Engineer: This site asks a binder to cover greasy side chains on strands and a helix while accommodating the charged lysines among them. The target is the bacterial UPF0237 protein DRG50_00995, possibly just one domain of it.

Target sequence: MAEKVVITVLGKDRVGIVAEISGVLYQNNVNILDINQKILGEEIFAMIMLVDISLCKVSFAELKEKLEEKGQELGLKVMTQHEDIFKFMHRI

Starting minibinder, 90 residues: SKQERRRPEIKFLAIAFKSAAEYLNQTDKAQSIRDLLIILRAIEGEFLKIGYENKDASKEMRRIALRFAQEIDDLIKKTLKTKGHLLLSQ

Predicted starting complex, target first:
């Protein structure tokens, strides 16, 4: 059964962000469904990933903690939330 | 074409704004607050570009973008009022 999660990565742009975040996902059997990224105001990296955690090896809470820890290593803010928290988006 | 252009940039920026706002609500660490205010200003700037500078954006899209920019400005002002004392510490 599909369980979709949104991962948002925000902060100062630097080398290796996508690789490091995707590495955590790979190691935990998380399938990436969509990736969008943009540099805001010349220096702020913003990335939003839609992922499927139905085969994830760890709990949602543990995956969230792993991603936040990786974010701290990179100097980035990482939010991990179920897709439905963004349901207001279809109203735009 | 006949179909209205998709609105991927507004949706992307709105998710980024919502995520930053949620993170800001969860932290009292001075450095995290400073980082998030910088991030929020960058997101606000992108919405302002859509609202004032993008000649290809529809009138409705510009209105939506400017509303988000105002919401971000309001959040920044509220954060400085309610959490500004935390920024005086190391």
């Amino acid at each position: 059964m599909a369980e979709k999660v949104v991962i948002t990565v925000l902060g100062k742009d630097r080398v290796g962000i996508v690789a490091e975040i995707s590495g955590v996902l790979y190691q935990n059997n998380v399938n990436i469904l969509d990736i969008n990224q943009k540099i805001l105001g010349e220096e702020i990296f913003a990335m939003i990933m839609l992922v499927d955690i139905s085969l994830c090896k760890v709990s949602f809470a543990e995956l969230k903690e792993k991603l936040e820890e990786k974010g701290q290593e990179l100097g980035l803010k990482v939010m991990t939330q179920h897709e439905d928290i963004f349901k207001f988006m279809h109203r735009i | 074409s006949k179909q209205e252009r998709r609105r991927p940039e507004i949706k992307f920026l709105a998710i980024a704004f919502k995520s930053a706002a949620e993170y800001l609500n969860q932290t009292d660490k001075a450095q995290s607050i400073r980082d998030l205010l910088i991030i929020l200003r960058a997101i606000e700037g992108e919405f302002l570009k859509i609202g004032y500078e993008n000649k290809d954006a529809s009138k409705e899209m510009r209105r939506i973008a400017l509303r988000f920019a105002q919401e971000i400005d309001d959040l920044i002002k509220k954060t400085l009022k309610t959490k500004g004392h935390l920024l005086l510490s190391q």

Analyst: Every structure and shift in binding here is computed from modelled interfaces, not measured. Each round is compared with the reference, the best design so far.

Engineer: Does p.Ala20Tyr undermine what the starting design does well?

Analyst: Yes, it is predicted to undermine binding severely. Binder Ala20, on helix 1, only grazes target Leu10. Tyrosine may be too large for that gap, though the variant has no reliable pose to confirm it.

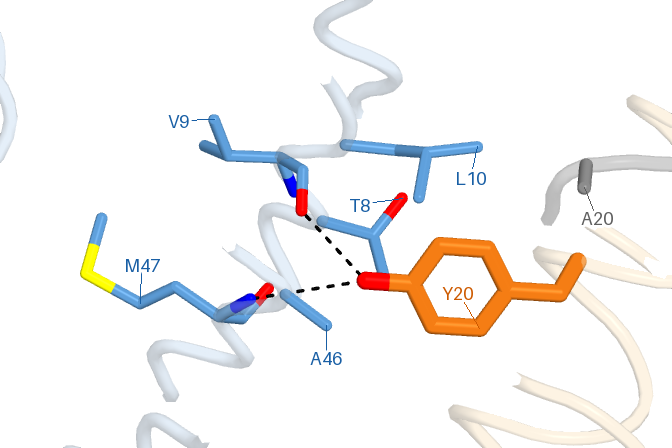
Binder change p.Ala20Tyr, old side chain gray and new orange, with target residues including Thr8, Leu10 and Ala46 in blue. In every panel, a dashed line is a polar contact in that particular model; a bond that most other predictions lack is treated as absent in the text.

Engineer: True or false: p.Ala20Leu/p.Asp35Tyr binds less tightly than the reference.

Analyst: True, far less tightly in the prediction, with no dependable pose. Binder Asp35, on helix 2, forms a salt bridge with target Lys77 that tyrosine cannot make. Leucine may also crowd target Leu10, so either change could be responsible.

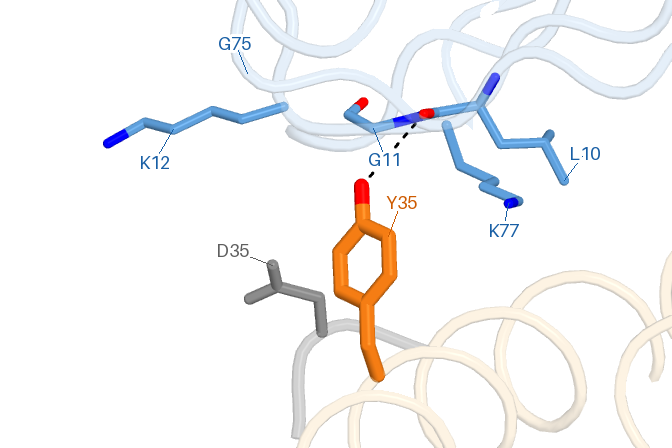
Binder change p.Asp35Tyr beside target Leu10, Lys12 and Lys77.

Engineer: Does p.Arg7Ala/p.Asp35His improve or worsen binding?

Analyst: It greatly worsens predicted binding, and the binder's placement becomes uncertain. Binder Arg7 only brushes target Ile92, so losing the negative charge facing target Lys77 is a plausible cause, though not an isolated one.

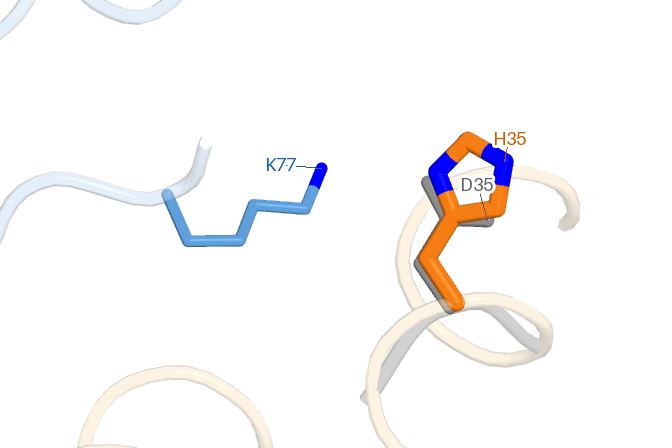
Binder change p.Asp35His beside target Lys77.

Engineer: My colleague thinks p.Ala14Val/p.Ala16Phe/p.Ser19Lys/p.Ile39Asp binds more poorly. Is that so?

Analyst: Yes, much more poorly as modelled, and no convincing complex forms. In the reference, binder Ser19 hydrogen-bonds to target Thr8, and binder Ile39 rests on target Leu10 and Gly11. Burying charges there is probably costly, as may be enlarging the alanines facing target Met89 and Ile48.

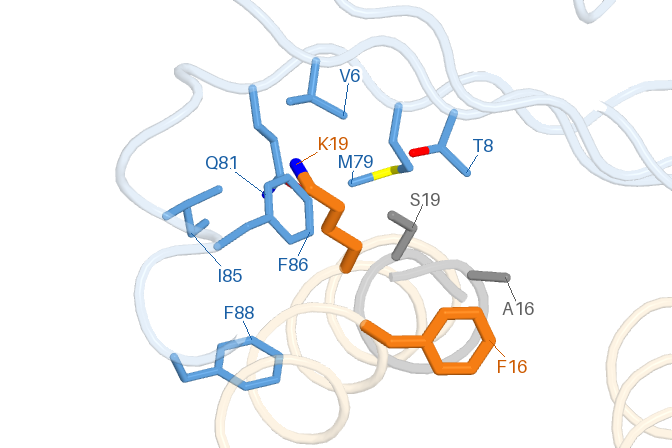
Binder changes p.Ser19Lys/p.Ala16Phe, overlaid on the earlier pose, with target Thr8, Met79 and Phe86.

Engineer: Is it correct that p.Phe12Trp outperforms the reference?

Analyst: No, it is predicted to underperform badly. Binder Phe12 sits against target strand residues Asn36, Gln37, Lys38, Ala46 and Ile48. The variant has no trustworthy pose, but I infer that its larger ring does not fit.

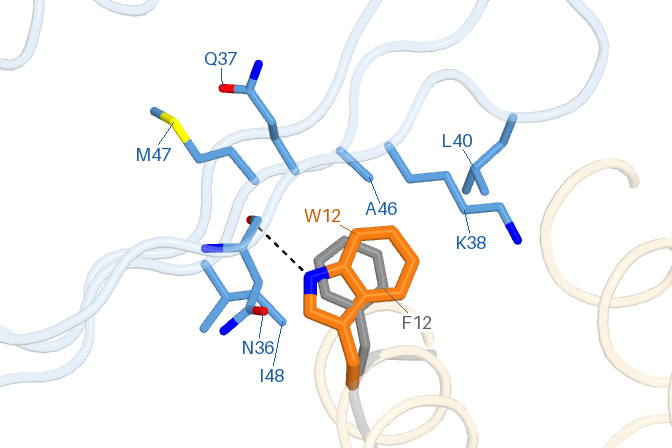
Binder change p.Phe12Trp among target Asn36, Lys38, Ala46 and Ile48.

Engineer: True or false: p.Glu9Arg/p.Ile15Leu/p.Ile43Trp/p.Ile64Glu strengthens binding.

Analyst: False; computed binding is far weaker, with no settled pose. Arginine reverses the charge that pairs with target Lys38, while leucine reshapes a side chain nestled against target Ile48, Phe86 and Met89. The other changes add bulk near target Leu40 and charge near target Ile92. Any could contribute.

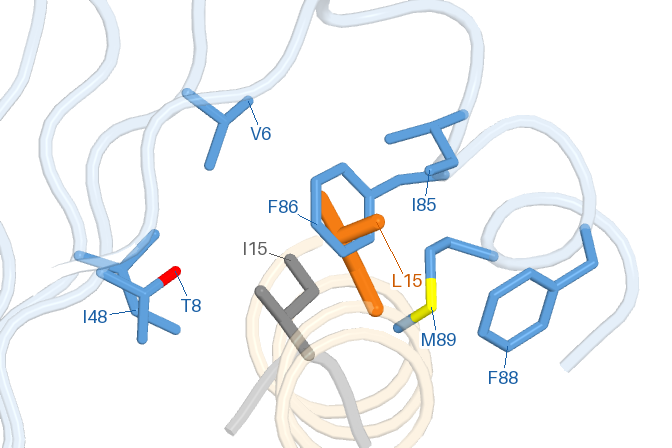
Binder change p.Ile15Leu, overlaid on the earlier pose, with target Ile48, Phe86 and Met89.

Engineer: Does p.Phe12Thr undermine the reference?

Analyst: Yes, predicted binding falls sharply, and the starting design remains the reference. No clear pose emerges, but threonine probably cannot cover the target strands as phenylalanine does. With tryptophan also losing, this position seems to need a particular size and shape.

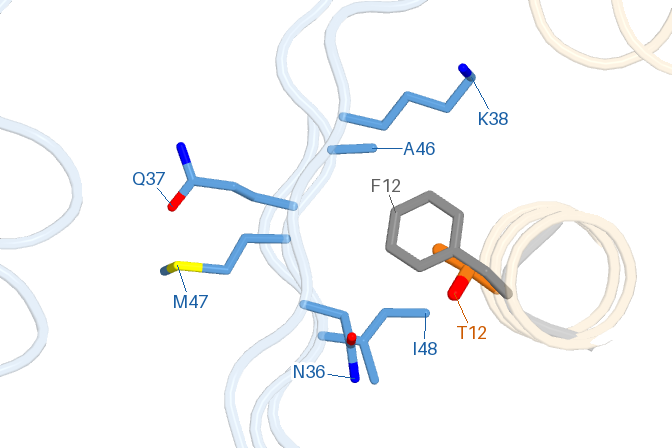
Binder change p.Phe12Thr, overlaid on the earlier pose, with target Asn36, Lys38 and Ile48.

Engineer: True or false: p.Lys18Val/p.Glu22Met/p.Ile43Thr/p.Phe68Arg binds less tightly.

Analyst: False; it is predicted to bind far more tightly and becomes the reference. Binder Val18 meets target Phe86, where lysine lay against target Phe88. Binder Met22 keeps target Met79 and adds Gln81 and Ile85, suggesting this largely greasy patch prefers uncharged partners. Binder Thr43 still only skims target Leu40, binder Arg68 loosens the contact with target Ile92, and binder Glu46 gains a salt bridge to target Lys38. This round cannot apportion credit.

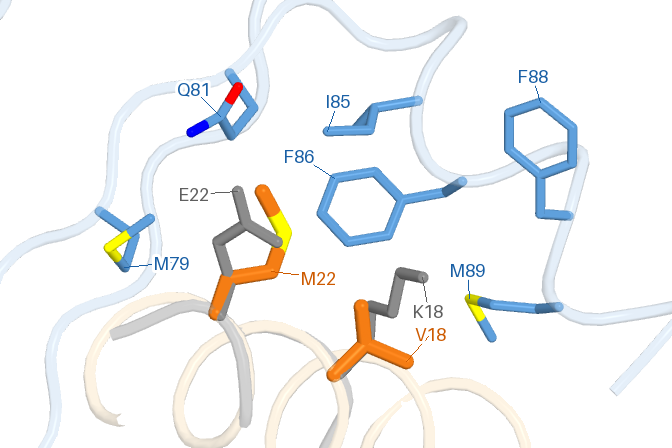
Binder changes p.Glu22Met/p.Lys18Val with target Met79, Gln81, Ile85, Phe86 and Phe88.

Engineer: Can you tell me whether p.Met22Glu/p.Glu46Met improves or worsens binding?

Analyst: It worsens modelled binding greatly. Binder Glu22 hydrogen-bonds to target Gln81 and still touches Ile85, but leaves Met79. Binder Met46 keeps target Leu40 but forfeits the salt bridge to target Lys38 and the hydrogen bond to the target's Gly41 backbone. Both the lost packing and the lost polar contacts may matter.

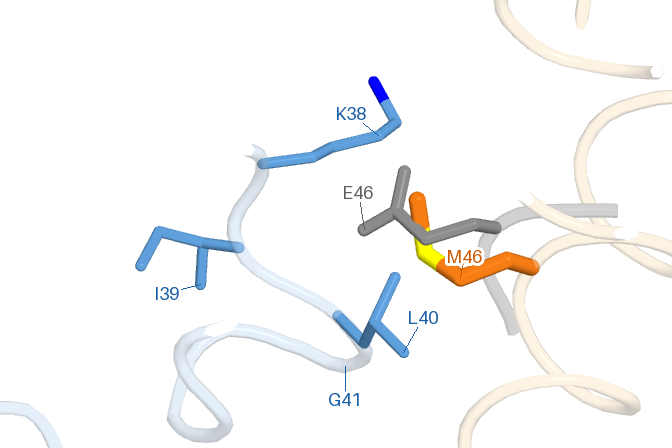
Binder change p.Glu46Met beside target Lys38, Leu40 and Gly41.

Engineer: Is my colleague right that p.Thr43Ile/p.Arg68Phe binds more poorly?

Analyst: No, it is expected to bind more strongly and is carried forward. Binder Phe68, on helix 3, again lies against target Ile92, plausibly a better partner than arginine, while binder Ile43 remains marginal at target Leu40. Binder Val18 adds target Phe88, although binder Met22 leaves target Met79 and binder Glu46 loses its salt bridge. Both changes restore starting residues, so the advantage over the start belongs to binder Val18 and Met22 as a pair.

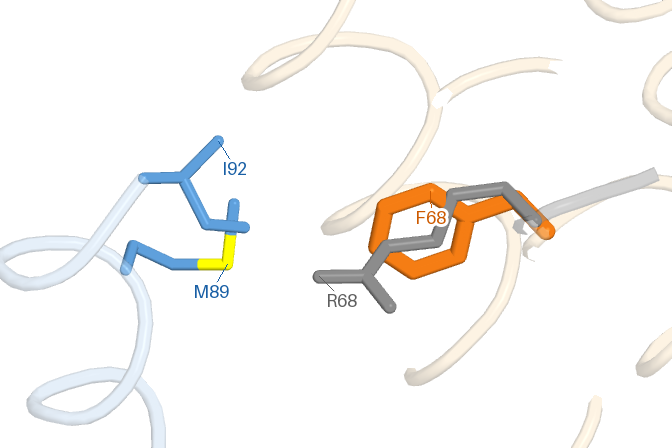
Binder change p.Arg68Phe beside target Met89 and Ile92.

Engineer: Is it correct to say p.Val18Phe outperforms the reference?

Analyst: No, predicted performance is on par, so valine stays. Binder Phe18 keeps target Phe88 but gives up target Phe86, which binder Met22 picks up. That trade may leave the patch similarly covered.

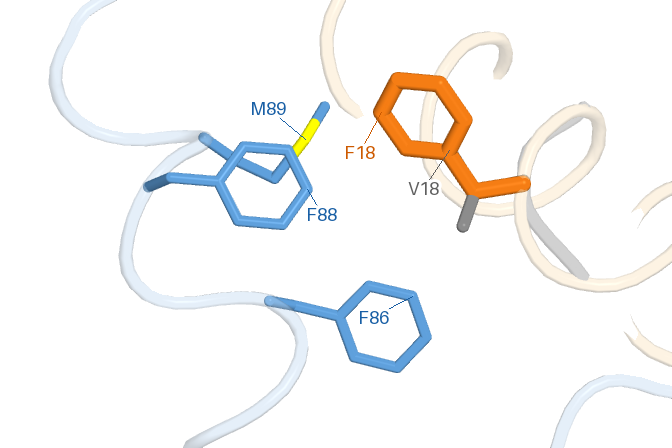
Binder change p.Val18Phe with target Phe86, Phe88 and Met89.

Engineer: True or false: p.Ala20Gly/p.Asp35Ser/p.Ile43Phe/p.Glu46Lys strengthens binding.

Analyst: False; predicted binding is much weaker, without a credible pose. The binder loses the acid paired with target Lys77 and puts a positive charge near target Lys38. Glycine may also loosen helix 1, and phenylalanine may crowd target Leu40.

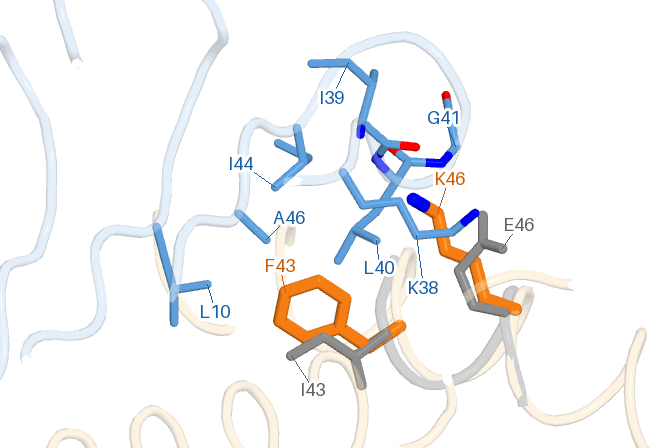
Binder changes p.Glu46Lys/p.Ile43Phe, overlaid on the earlier pose, with target Lys38, Leu40 and Gly41.

Engineer: Does p.Leu13Arg/p.Tyr23Ile undermine what the reference does well?

Analyst: Yes, heavily, according to the prediction. Binder Leu13 hardly reaches target Leu40, whereas arginine presses against target Lys38, bringing like charges together. Binder Ile23 retains tyrosine's contacts with target Lys77 and Met79, so repulsion is the likelier explanation, though binder Val18 also loses target Phe86.

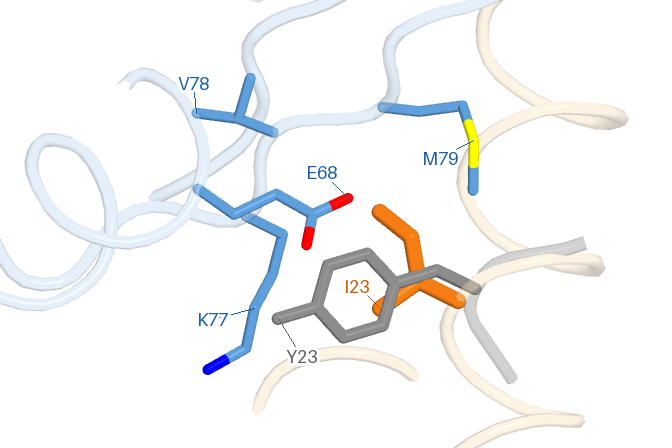
Binder change p.Tyr23Ile with target Lys77, Val78 and Met79.

Engineer: True or false: p.Arg7Glu/p.Asp35Asn binds less tightly.

Analyst: True, by a wide computed margin. Binder Glu7 loses arginine's faint touch on target Ile92. Binder Asn35, shaped like aspartate but neutral, loses the salt bridge to target Lys77. Binder Ser32 gains a hydrogen bond to that lysine, apparently too little compensation.

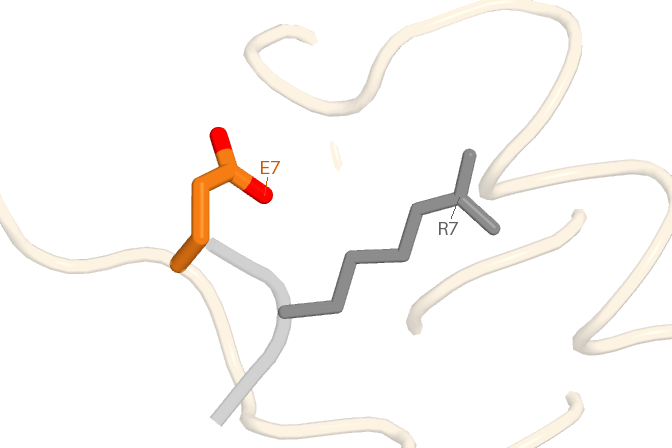
Binder change p.Arg7Glu, with the old binder overlaid on the new pose and no target residue near enough to draw.

Engineer: Does p.Arg6Val improve or worsen binding?

Analyst: It improves predicted binding and joins the reference. Neither side chain at this helix 1 position keeps a steady contact with the target, so the contacts do not explain the gain.

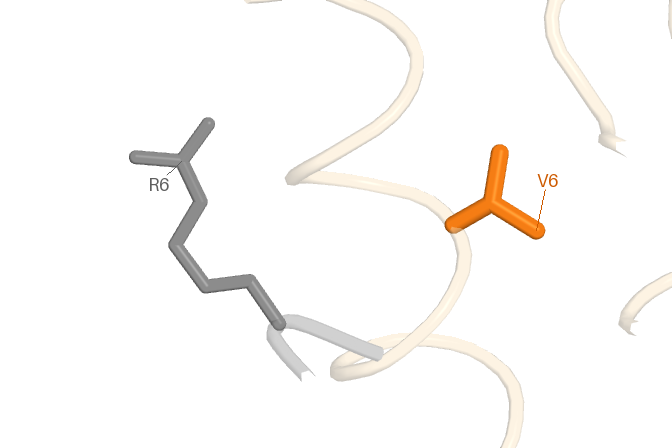
Binder change p.Arg6Val, with the old binder overlaid on the new pose and no target residue within drawing range.

Engineer: My colleague expects p.Arg7Val/p.Glu9Phe/p.Lys11Ile/p.Tyr23Phe to bind more poorly. Do you agree?

Analyst: Yes, modelled binding is weaker, so the reference stands. There, binder Arg7 hydrogen-bonds to the backbone of target Ile92, a contact valine loses. Binder Phe9 touches target Lys38 without a salt bridge, and binder Ile11 largely gives up lysine's packing against target Met89 and Ile92. Binder Phe23 keeps target Lys77 and Met79. Gains elsewhere, including binder Leu13 against target Leu40, seem insufficient.

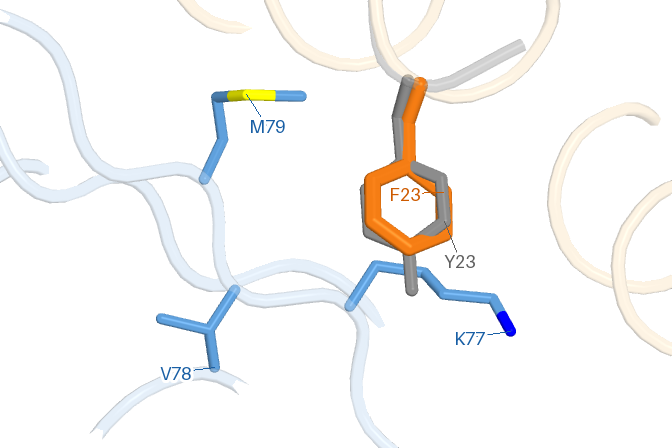
Binder change p.Tyr23Phe with target Lys77, Val78 and Met79.

Engineer: Which design ranks highest overall?

Analyst: The one carrying p.Arg6Val/p.Lys18Val/p.Glu22Met, predicted to bind far better than the start, with a confidently modelled interface.

Its sequence: SKQERVRPEIKFLAIAFVSAAMYLNQTDKAQSIRDLLIILRAIEGEFLKIGYENKDASKEMRRIALRFAQEIDDLIKKTLKTKGHLLLSQ

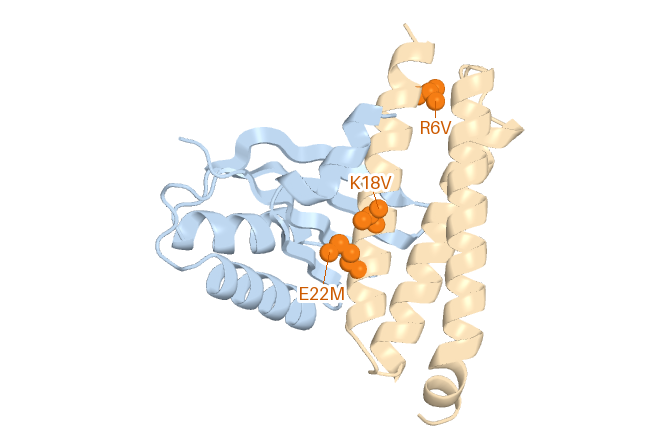
The whole final complex, target pale blue and binder pale orange, with the side chains of p.Arg6Val/p.Lys18Val/p.Glu22Met as orange spheres.

Engineer: What does this target want from a binder?

Analyst: The predictions favor a hydrophobic centre: binder Phe12 on the target strands, binder Ile15 against target Ile48, Phe86 and Met89, and binder Phe68 on target Ile92. Along the target's helix, they favor valine or phenylalanine at binder position 18 together with methionine at 22. Binder Val6 helps for reasons the contacts leave open.

They also favor keeping the polar partners, although that evidence comes from combined changes: binder Glu9 with target Lys38, binder Asp35 with target Lys77, binder Ser19 with target Thr8, and binder Glu46 with the target's Gly41 backbone. They argue against tryptophan or threonine at binder position 12, bulk at binder position 20, removing those acids, and placing positive charge near target Lys38.